# Binding a PepSY-like domain with a helical minibinder

The binder covers a surface made mostly of β-strands, where hydrophobic side chains lie among charged ones. This surface belongs to a PepSY-like domain-containing protein from Cytophagales, and the 67-residue minibinder meets it with two helices and a loop.

Target sequence: MKTLIFILLGAAGLHTVAAAQDIPQSQVPAVVLNAFQSKFQNTKDLEWELKGELYKAEFEVGSREHEVWINKSGVITRHKEDFPKSQLPEVIREKLAKEFKDYKIDDADKIEADGKIFYQVDLDSPQGDRKLLFRADGQLQENKQGK

Starting binder: PPPPPPGEEEGEEGYFSEEFREFLEELIYRLLVRAVFTEDDDVAEMLEELIRFLREILREIERRQRQ

Co-folded model of the target and the binder:
């Protein structure tokens, strides 16, 4: 995230490397901005990026961080929101306690995409980190060992 | 004068479409999991575009089955 902001800030002649990813809101198409504004209110620290043909909004609502991807037609294709680990589905919390007992939950996110809900859980331990993806019913979909 | 009904009314297309539909839905799901899990937004966008294309195929299959 911050790297993309540096690239945008460098547009005034301090370009470092990559193509500009961050864009001012004045460059967001009206259909995209309208779709965003109709769904999200009371946002703070709103930043926009253009990634290929998708517009990505990063913002806060209350104390929660959100990332939303919107296509050129104004359809939200992915919504990732910082999620309290105490509110994770019980079946997920039980599985973490049983199968990953040497890990601490570092972060949790709720992800809505294509009409489905997933929970991403980042785990930390002295042996390393893990990134997990669960379905809402508790079925583990991905398990990646970190660095 | 209207011609006689076609002599080919058995629905092999129905059976084939069901297996193909199930294949596409499973493929779409696996792509979705990857799109959600990747840290690379460009990869996620490509997968989401592919998913959208595959869903158009599913809609066309369903439309033809109603005909």
């Amino acid at each position: 995230m911050k790297t993309l902001i540096f690239i945008l800030l460098g547009a005034a002649g301090l370009h470092t490397v990559a193509a500009a990813q961050d864009i001012p809101q004045s460059q967001v198409p009206a259909v995209v901005l309208n779709a965003f504004q109709s769904k999200f209110q009371n946002t703070k620290d709103l930043e926009w990026e253009l990634k290929g043909e998708l517009y990505k909004a990063e913002f806060e609502v209350g104390s929660r961080e959100h990332e939303v991807w919107i296509n050129k037609s104004g359809v939200i294709t992915r919504h990732k929101e910082d999620f309290p680990k105490s509110q994770l589905p019980e079946v997920i919390r039980e599985k973490l306690a049983k199968e990953f007992k040497d890990y601490k939950i570092d972060d949790a996110d709720k992800i809505e995409a294509d009409g489905k809900i997933f929970y991403q859980v980042d785990l930390d331990s002295p042996q390393g980190d893990r990134k997990l993806l669960f379905r809402a019913d508790g079925q583990l979909q991905e398990n990646k060992q970190g660095k | 004068p209207p011609p006689p009904p076609p002599g080919e009314e058995e629905g092999e297309e129905g059976y084939f479409s069901e297996e193909f539909r199930e294949f596409l839905e499973e493929l779409i799901y696996r792509l979705l999991v990857r799109a959600v899990f990747t840290e690379d937004d460009d990869v996620a966008e490509m997968l989401e575009e592919l998913i959208r294309f595959l869903r158009e195929i599913l809609r066309e299959i369903e439309r033809r089955q109603r005909q």

Every structure and binding outcome here is predicted, not measured. Each candidate is made from, and compared with, the template, meaning the best design so far. Mutations always refer to the binder.

## 1. I51L and R55L

With I51L and R55L in helix 2, computed binding goes down. Binder R55 loses its salt bridge to target D114, a plausible cost, while position 51 gives up only a glancing contact there. The starting design remains the template.

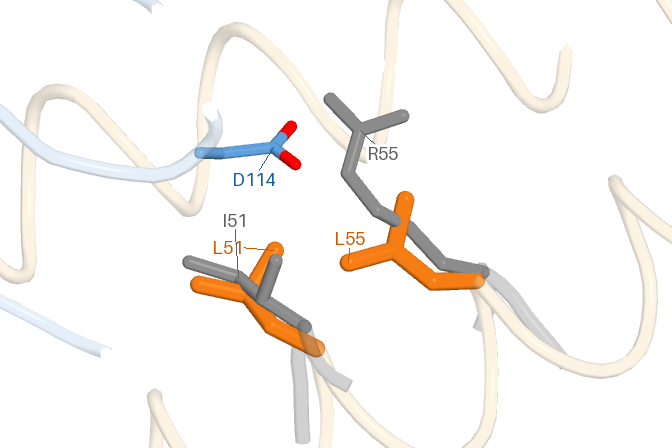
I51L and R55L near target D114, with old side chains gray, new ones orange and target residues blue. In every panel, a dashed line is a polar contact in that particular model; the text follows the consensus of the predictions, so the two can differ.

## 2. Y29L and A35D

Y29L and A35D in helix 1 lower computed binding. Leucine still packs against target K116 and F118 but lacks tyrosine's hydrogen bond to Q141. Binder D35 pairs with target R78 while binder D41 loses that partner, so one salt bridge merely replaces another.

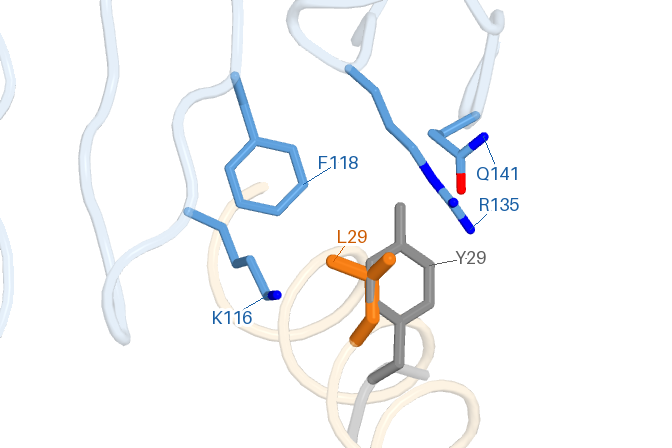
Y29L among target K116, F118, R135 and Q141.

## 3. Y29F and R55L

Combining Y29F with R55L sends computed binding down. Phenylalanine keeps a ring against target F118 but has no hydroxyl for Q141, and leucine cannot form the salt bridge to target D114. Either loss could be responsible.

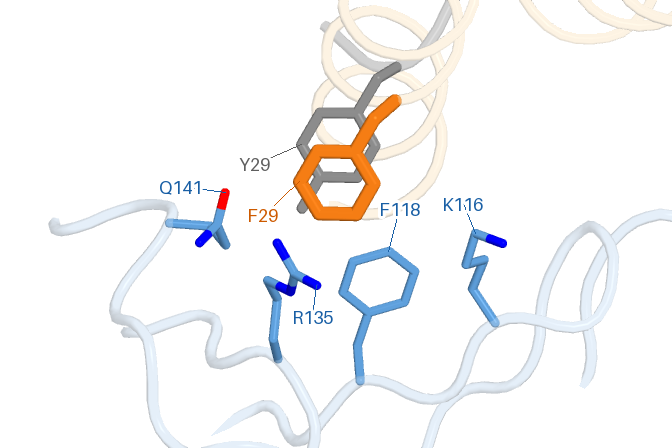
Y29F beside target K116, F118, R135 and Q141.

## 4. F37L and R55K

For F37L with R55K, computed binding drops. Lysine preserves the salt bridge to target D114, so suspicion falls on position 37 in helix 1, where the smaller leucine loses packing against target L133 and a backbone hydrogen bond to K131.

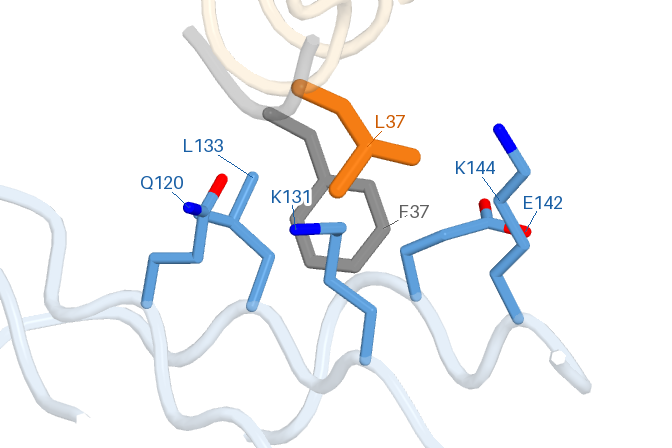
F37L facing target K131, L133, E142 and K144.

## 5. F37W and E39W

Two tryptophans, F37W and E39W, bring computed binding down. Binder W37 keeps phenylalanine's packing partners and adds target L132, but loses the backbone hydrogen bond to K131. In the loop, binder W39 gives up a salt bridge to that same lysine and finds no lasting partner.

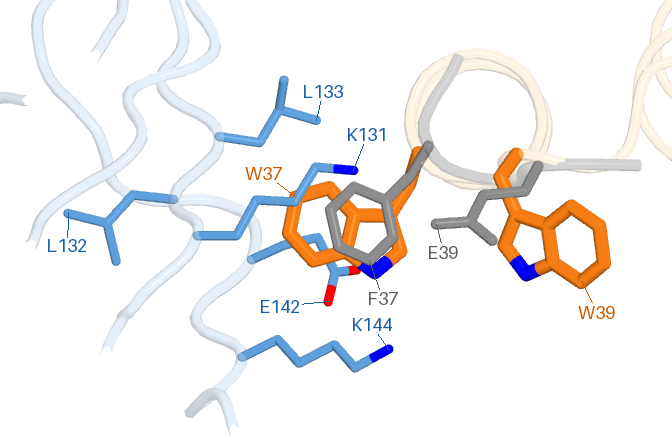
F37W and E39W with target K131, L132, L133, E142 and K144.

## 6. V36I and D41E

With V36I and D41E, computed binding goes up. Isoleucine extends the hydrophobic contact with target I111, F118 and L133 to A113. The longer acid at binder position 41 switches its salt bridge from target R78 to K56, and binder D42 and E45 both pair with target K51. Neither mutation can be credited alone, and both enter the template.

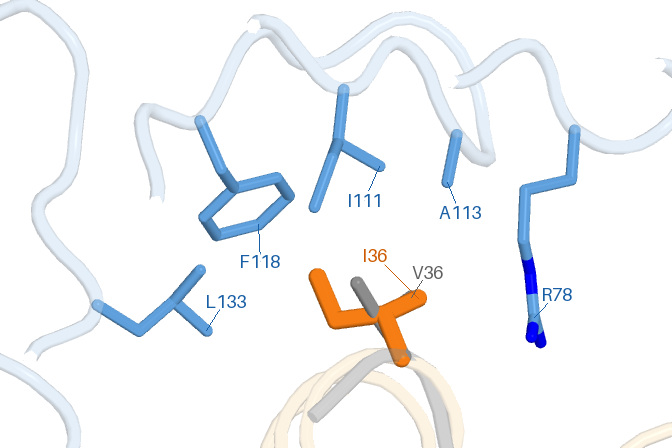
V36I against target I111, A113, F118 and L133.

## 7. F37R and L54E

F37R and L54E make computed binding fall sharply. Arginine gains a salt bridge to target E142, but the binder shifts and its Y29 leaves target Q141. Binder position 54 has no persistent contact in either form, so replacing the aromatic ring with a charge is the likelier cause.

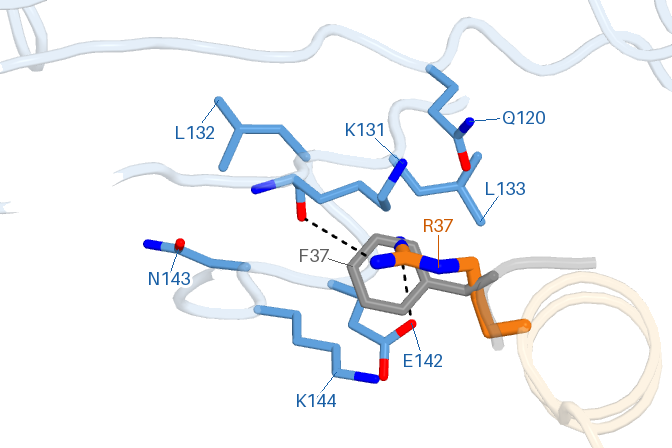
F37R near target K131, L132, L133 and E142.

## 8. E48N and I57F

After E48N and I57F, computed binding is about the same. Neutral asparagine loses the salt bridge to target R78, while phenylalanine reaches target L4 and L8 near the N-terminus. The effects may cancel or both be small, and neither mutation is kept.

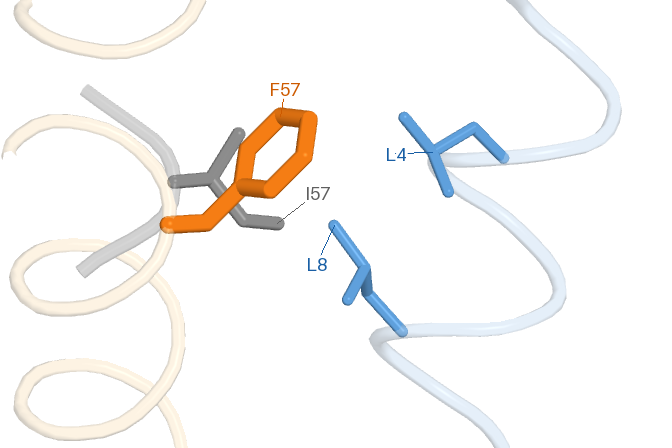
I57F beside target L4 and L8.

## 9. E39D and E49K

E39D with E49K leaves computed binding essentially level. The shorter loop acid still pairs with target K131 and adds K144, suggesting that charge matters more than length here. Binder position 49 loses only a faint contact with target H15. The template stands.

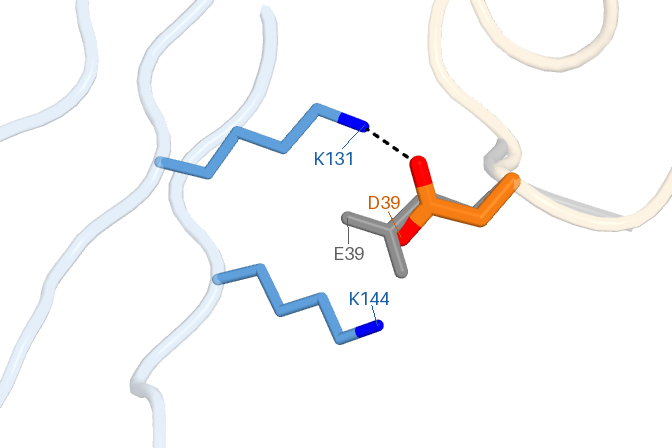
E39D with target K131 and K144.

## 10. E49M and R55Y

With E49M and R55Y, computed binding hardly moves. Tyrosine packs against target D114 and hydrogen-bonds to it, apparently making up for arginine's salt bridge. Methionine finds no regular partner, and the template is unchanged.

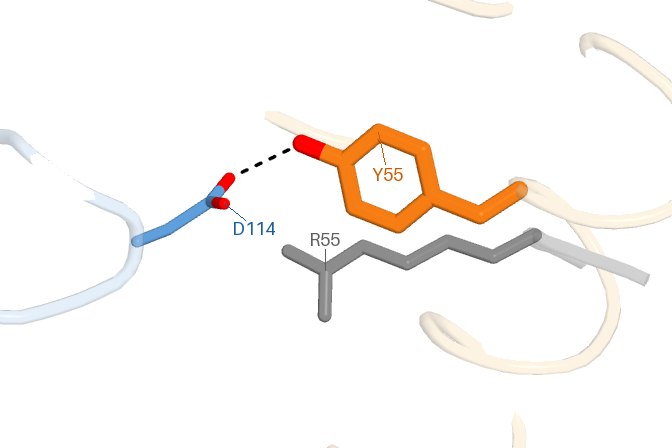
R55Y next to target D114.

## 11. Y29D and R30Y

Y29D and R30Y push computed binding down. Aspartate forms a salt bridge to target K116 but gives up the ring's contacts with F118 and Q141, and the binder moves. Binder Y30, like the arginine before it, makes no sustained contact, so the losses may go uncompensated.

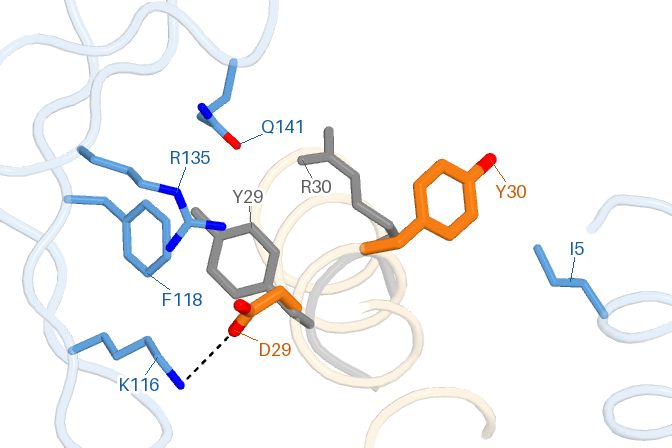
Y29D and R30Y with target K116, F118, R135 and Q141.

## 12. Y29H, E39A, E48A and I57L

Together, Y29H, E39A, E48A and I57L take computed binding far down. The binder cannot be placed reliably, so its new contacts are unknown. The alanines remove acids that pair with target K131 and R78 in the template, which may contribute.

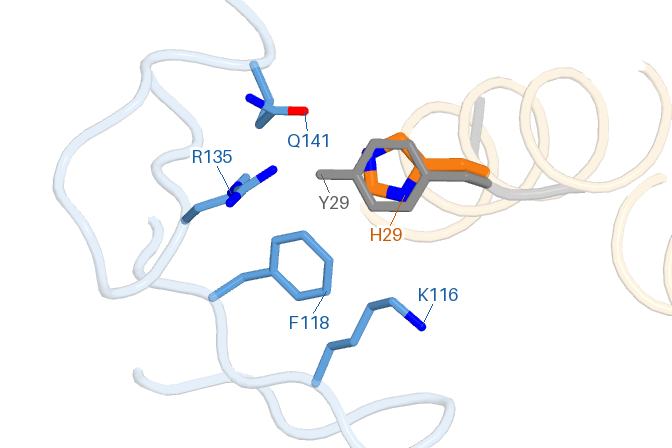
Y29H overlaid on the template's pose, near target K116, F118, R135 and Q141.

## 13. F20L, Y29D, I36V and E48M

This candidate carries F20L, Y29D, I36V and E48M, and computed binding rises. Methionine trades a salt bridge to target R78 for packing against T77, R78 and A113, a role that suits its flexible, nonpolar chain. The binder shifts, its D29 pairs with target R135, and its L32 regains target K116 and F118. Binder position 36 returns to valine and loses target A113, while position 20 still makes no regular contact.

Y29D also appears in candidate 11, with a different partner and the opposite outcome, so its value may depend on context. All four mutations pass into the template, with their individual shares unknown.

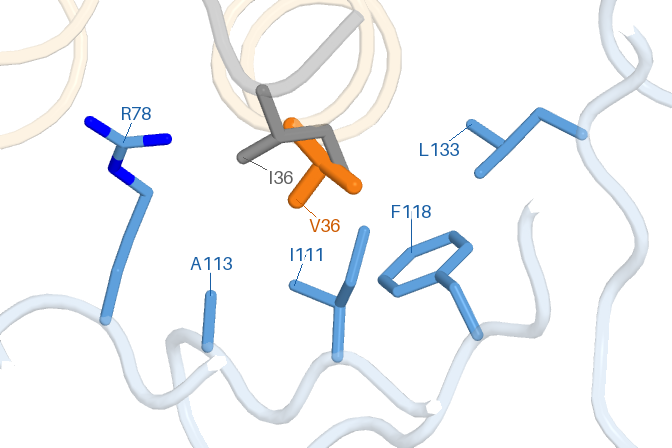
I36V against target I111, A113, F118 and L133.

## 14. F37M, E39F, D42N and R55D

With F37M, E39F, D42N and R55D, computed binding drops steeply. Methionine keeps the packing partners of binder F37, but the other three mutations break salt bridges to target K131, K51 and D114, respectively. Binder D55 also puts a negative charge beside target D114, probably adding repulsion.

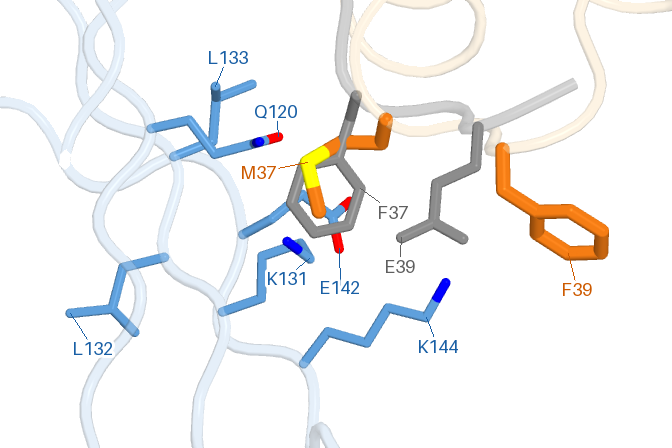
F37M and E39F near target K131, L133, E142 and K144.

## 15. F37L, E39A, E41D and I51Y

F37L, E39A, E41D and I51Y greatly reduce computed binding. Leucine loses target K131 and K144, and alanine removes the loop's salt bridge to K131. Binder D41 and Y51 gain hydrogen bonds to target W69 and D114, respectively, apparently too little to compensate.

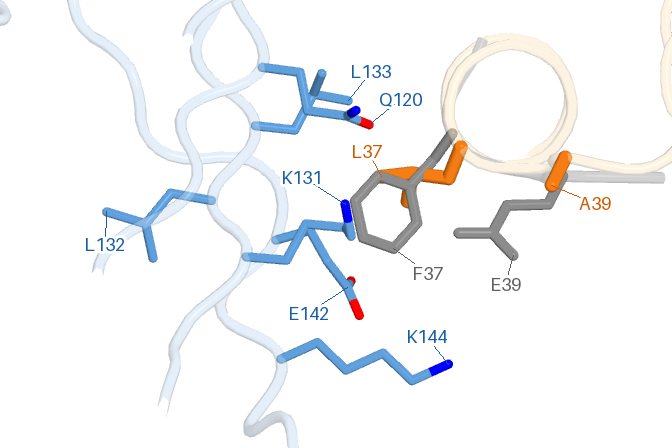
F37L and E39A with target K131, L133, E142 and K144.

## 16. V33M, E41M, D42N and R52E

For V33M, E41M, D42N and R52E, computed binding goes down a long way. Binder M33 picks up target F118 and R135, and binder M41 lies across target K51, L54, K56 and W69. However, E41M and D42N remove salt bridges to target K56 and K51, which the added packing may not replace. R52E loses only marginal contacts.

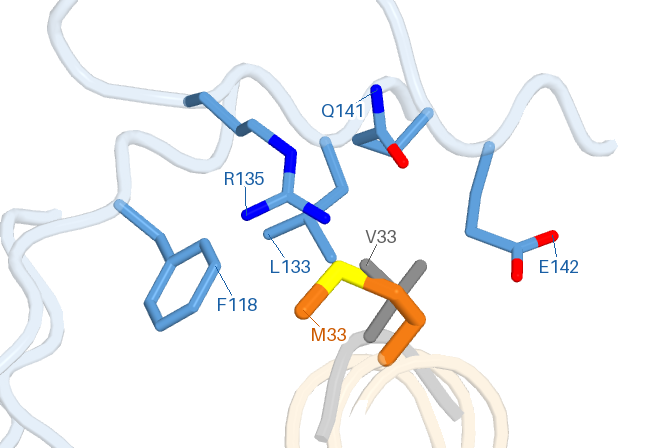
V33M among target F118, R135, Q141 and E142.

## 17. L32F, V36K, F37L and E41A

Under L32F, V36K, F37L and E41A, computed binding plunges. No trustworthy placement emerges, so contacts cannot explain the result. One suspect is the charged lysine at a position that faces hydrophobic target I111, F118 and L133 in the template.

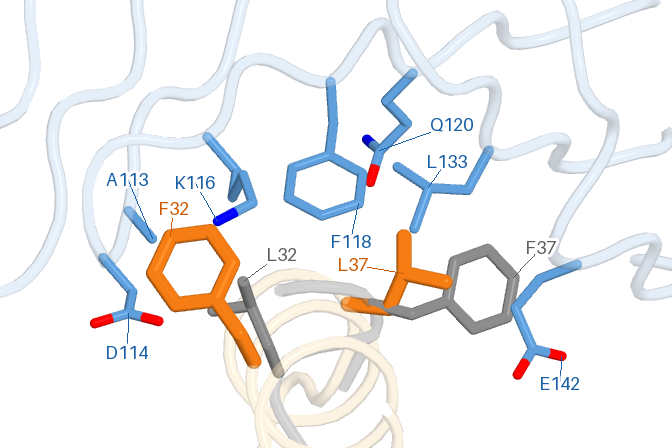
L32F and F37L overlaid on the template's pose, near target A113, F118, L133 and E142.

## What the target wants

Candidate 13 is the best design overall. It differs from the start by F20L, Y29D, D41E and E48M, with higher computed binding and a confidently predicted interface.

Final binder: PPPPPPGEEEGEEGYFSEELREFLEELIDRLLVRAVFTEDEDVAEMLMELIRFLREILREIERRQRQ

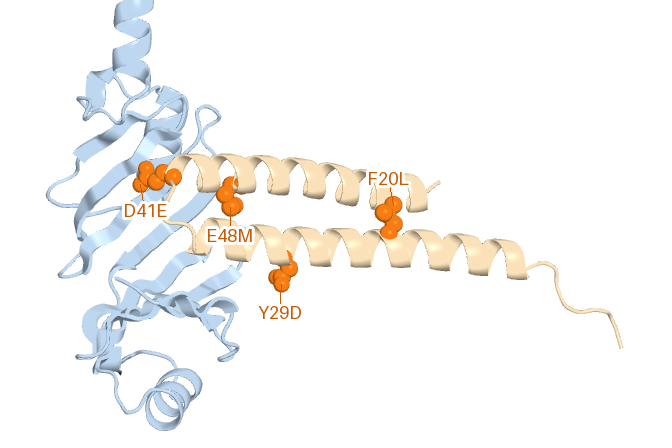
The final complex, with the target pale blue, the binder pale orange and side chains that differ from the start as orange spheres.

The predictions favor a hydrophobic face on helix 1: binder L32 and valine or isoleucine at 36 around target F118, with phenylalanine at 37 against target K131 and L133. In the best design, binder M48 adds packing from helix 2, and binder D29 pairs with target R135.

Around this core, they favor acids at binder positions 39, 41 and 42, facing target K131, K56 and K51, and a hydrogen-bond donor such as arginine or tyrosine at 55 for target D114.

They argue against replacing binder F37, removing those acids, or placing a charge at 36 or an acid at 55. Because every candidate combines mutations, each of these preferences remains an inference.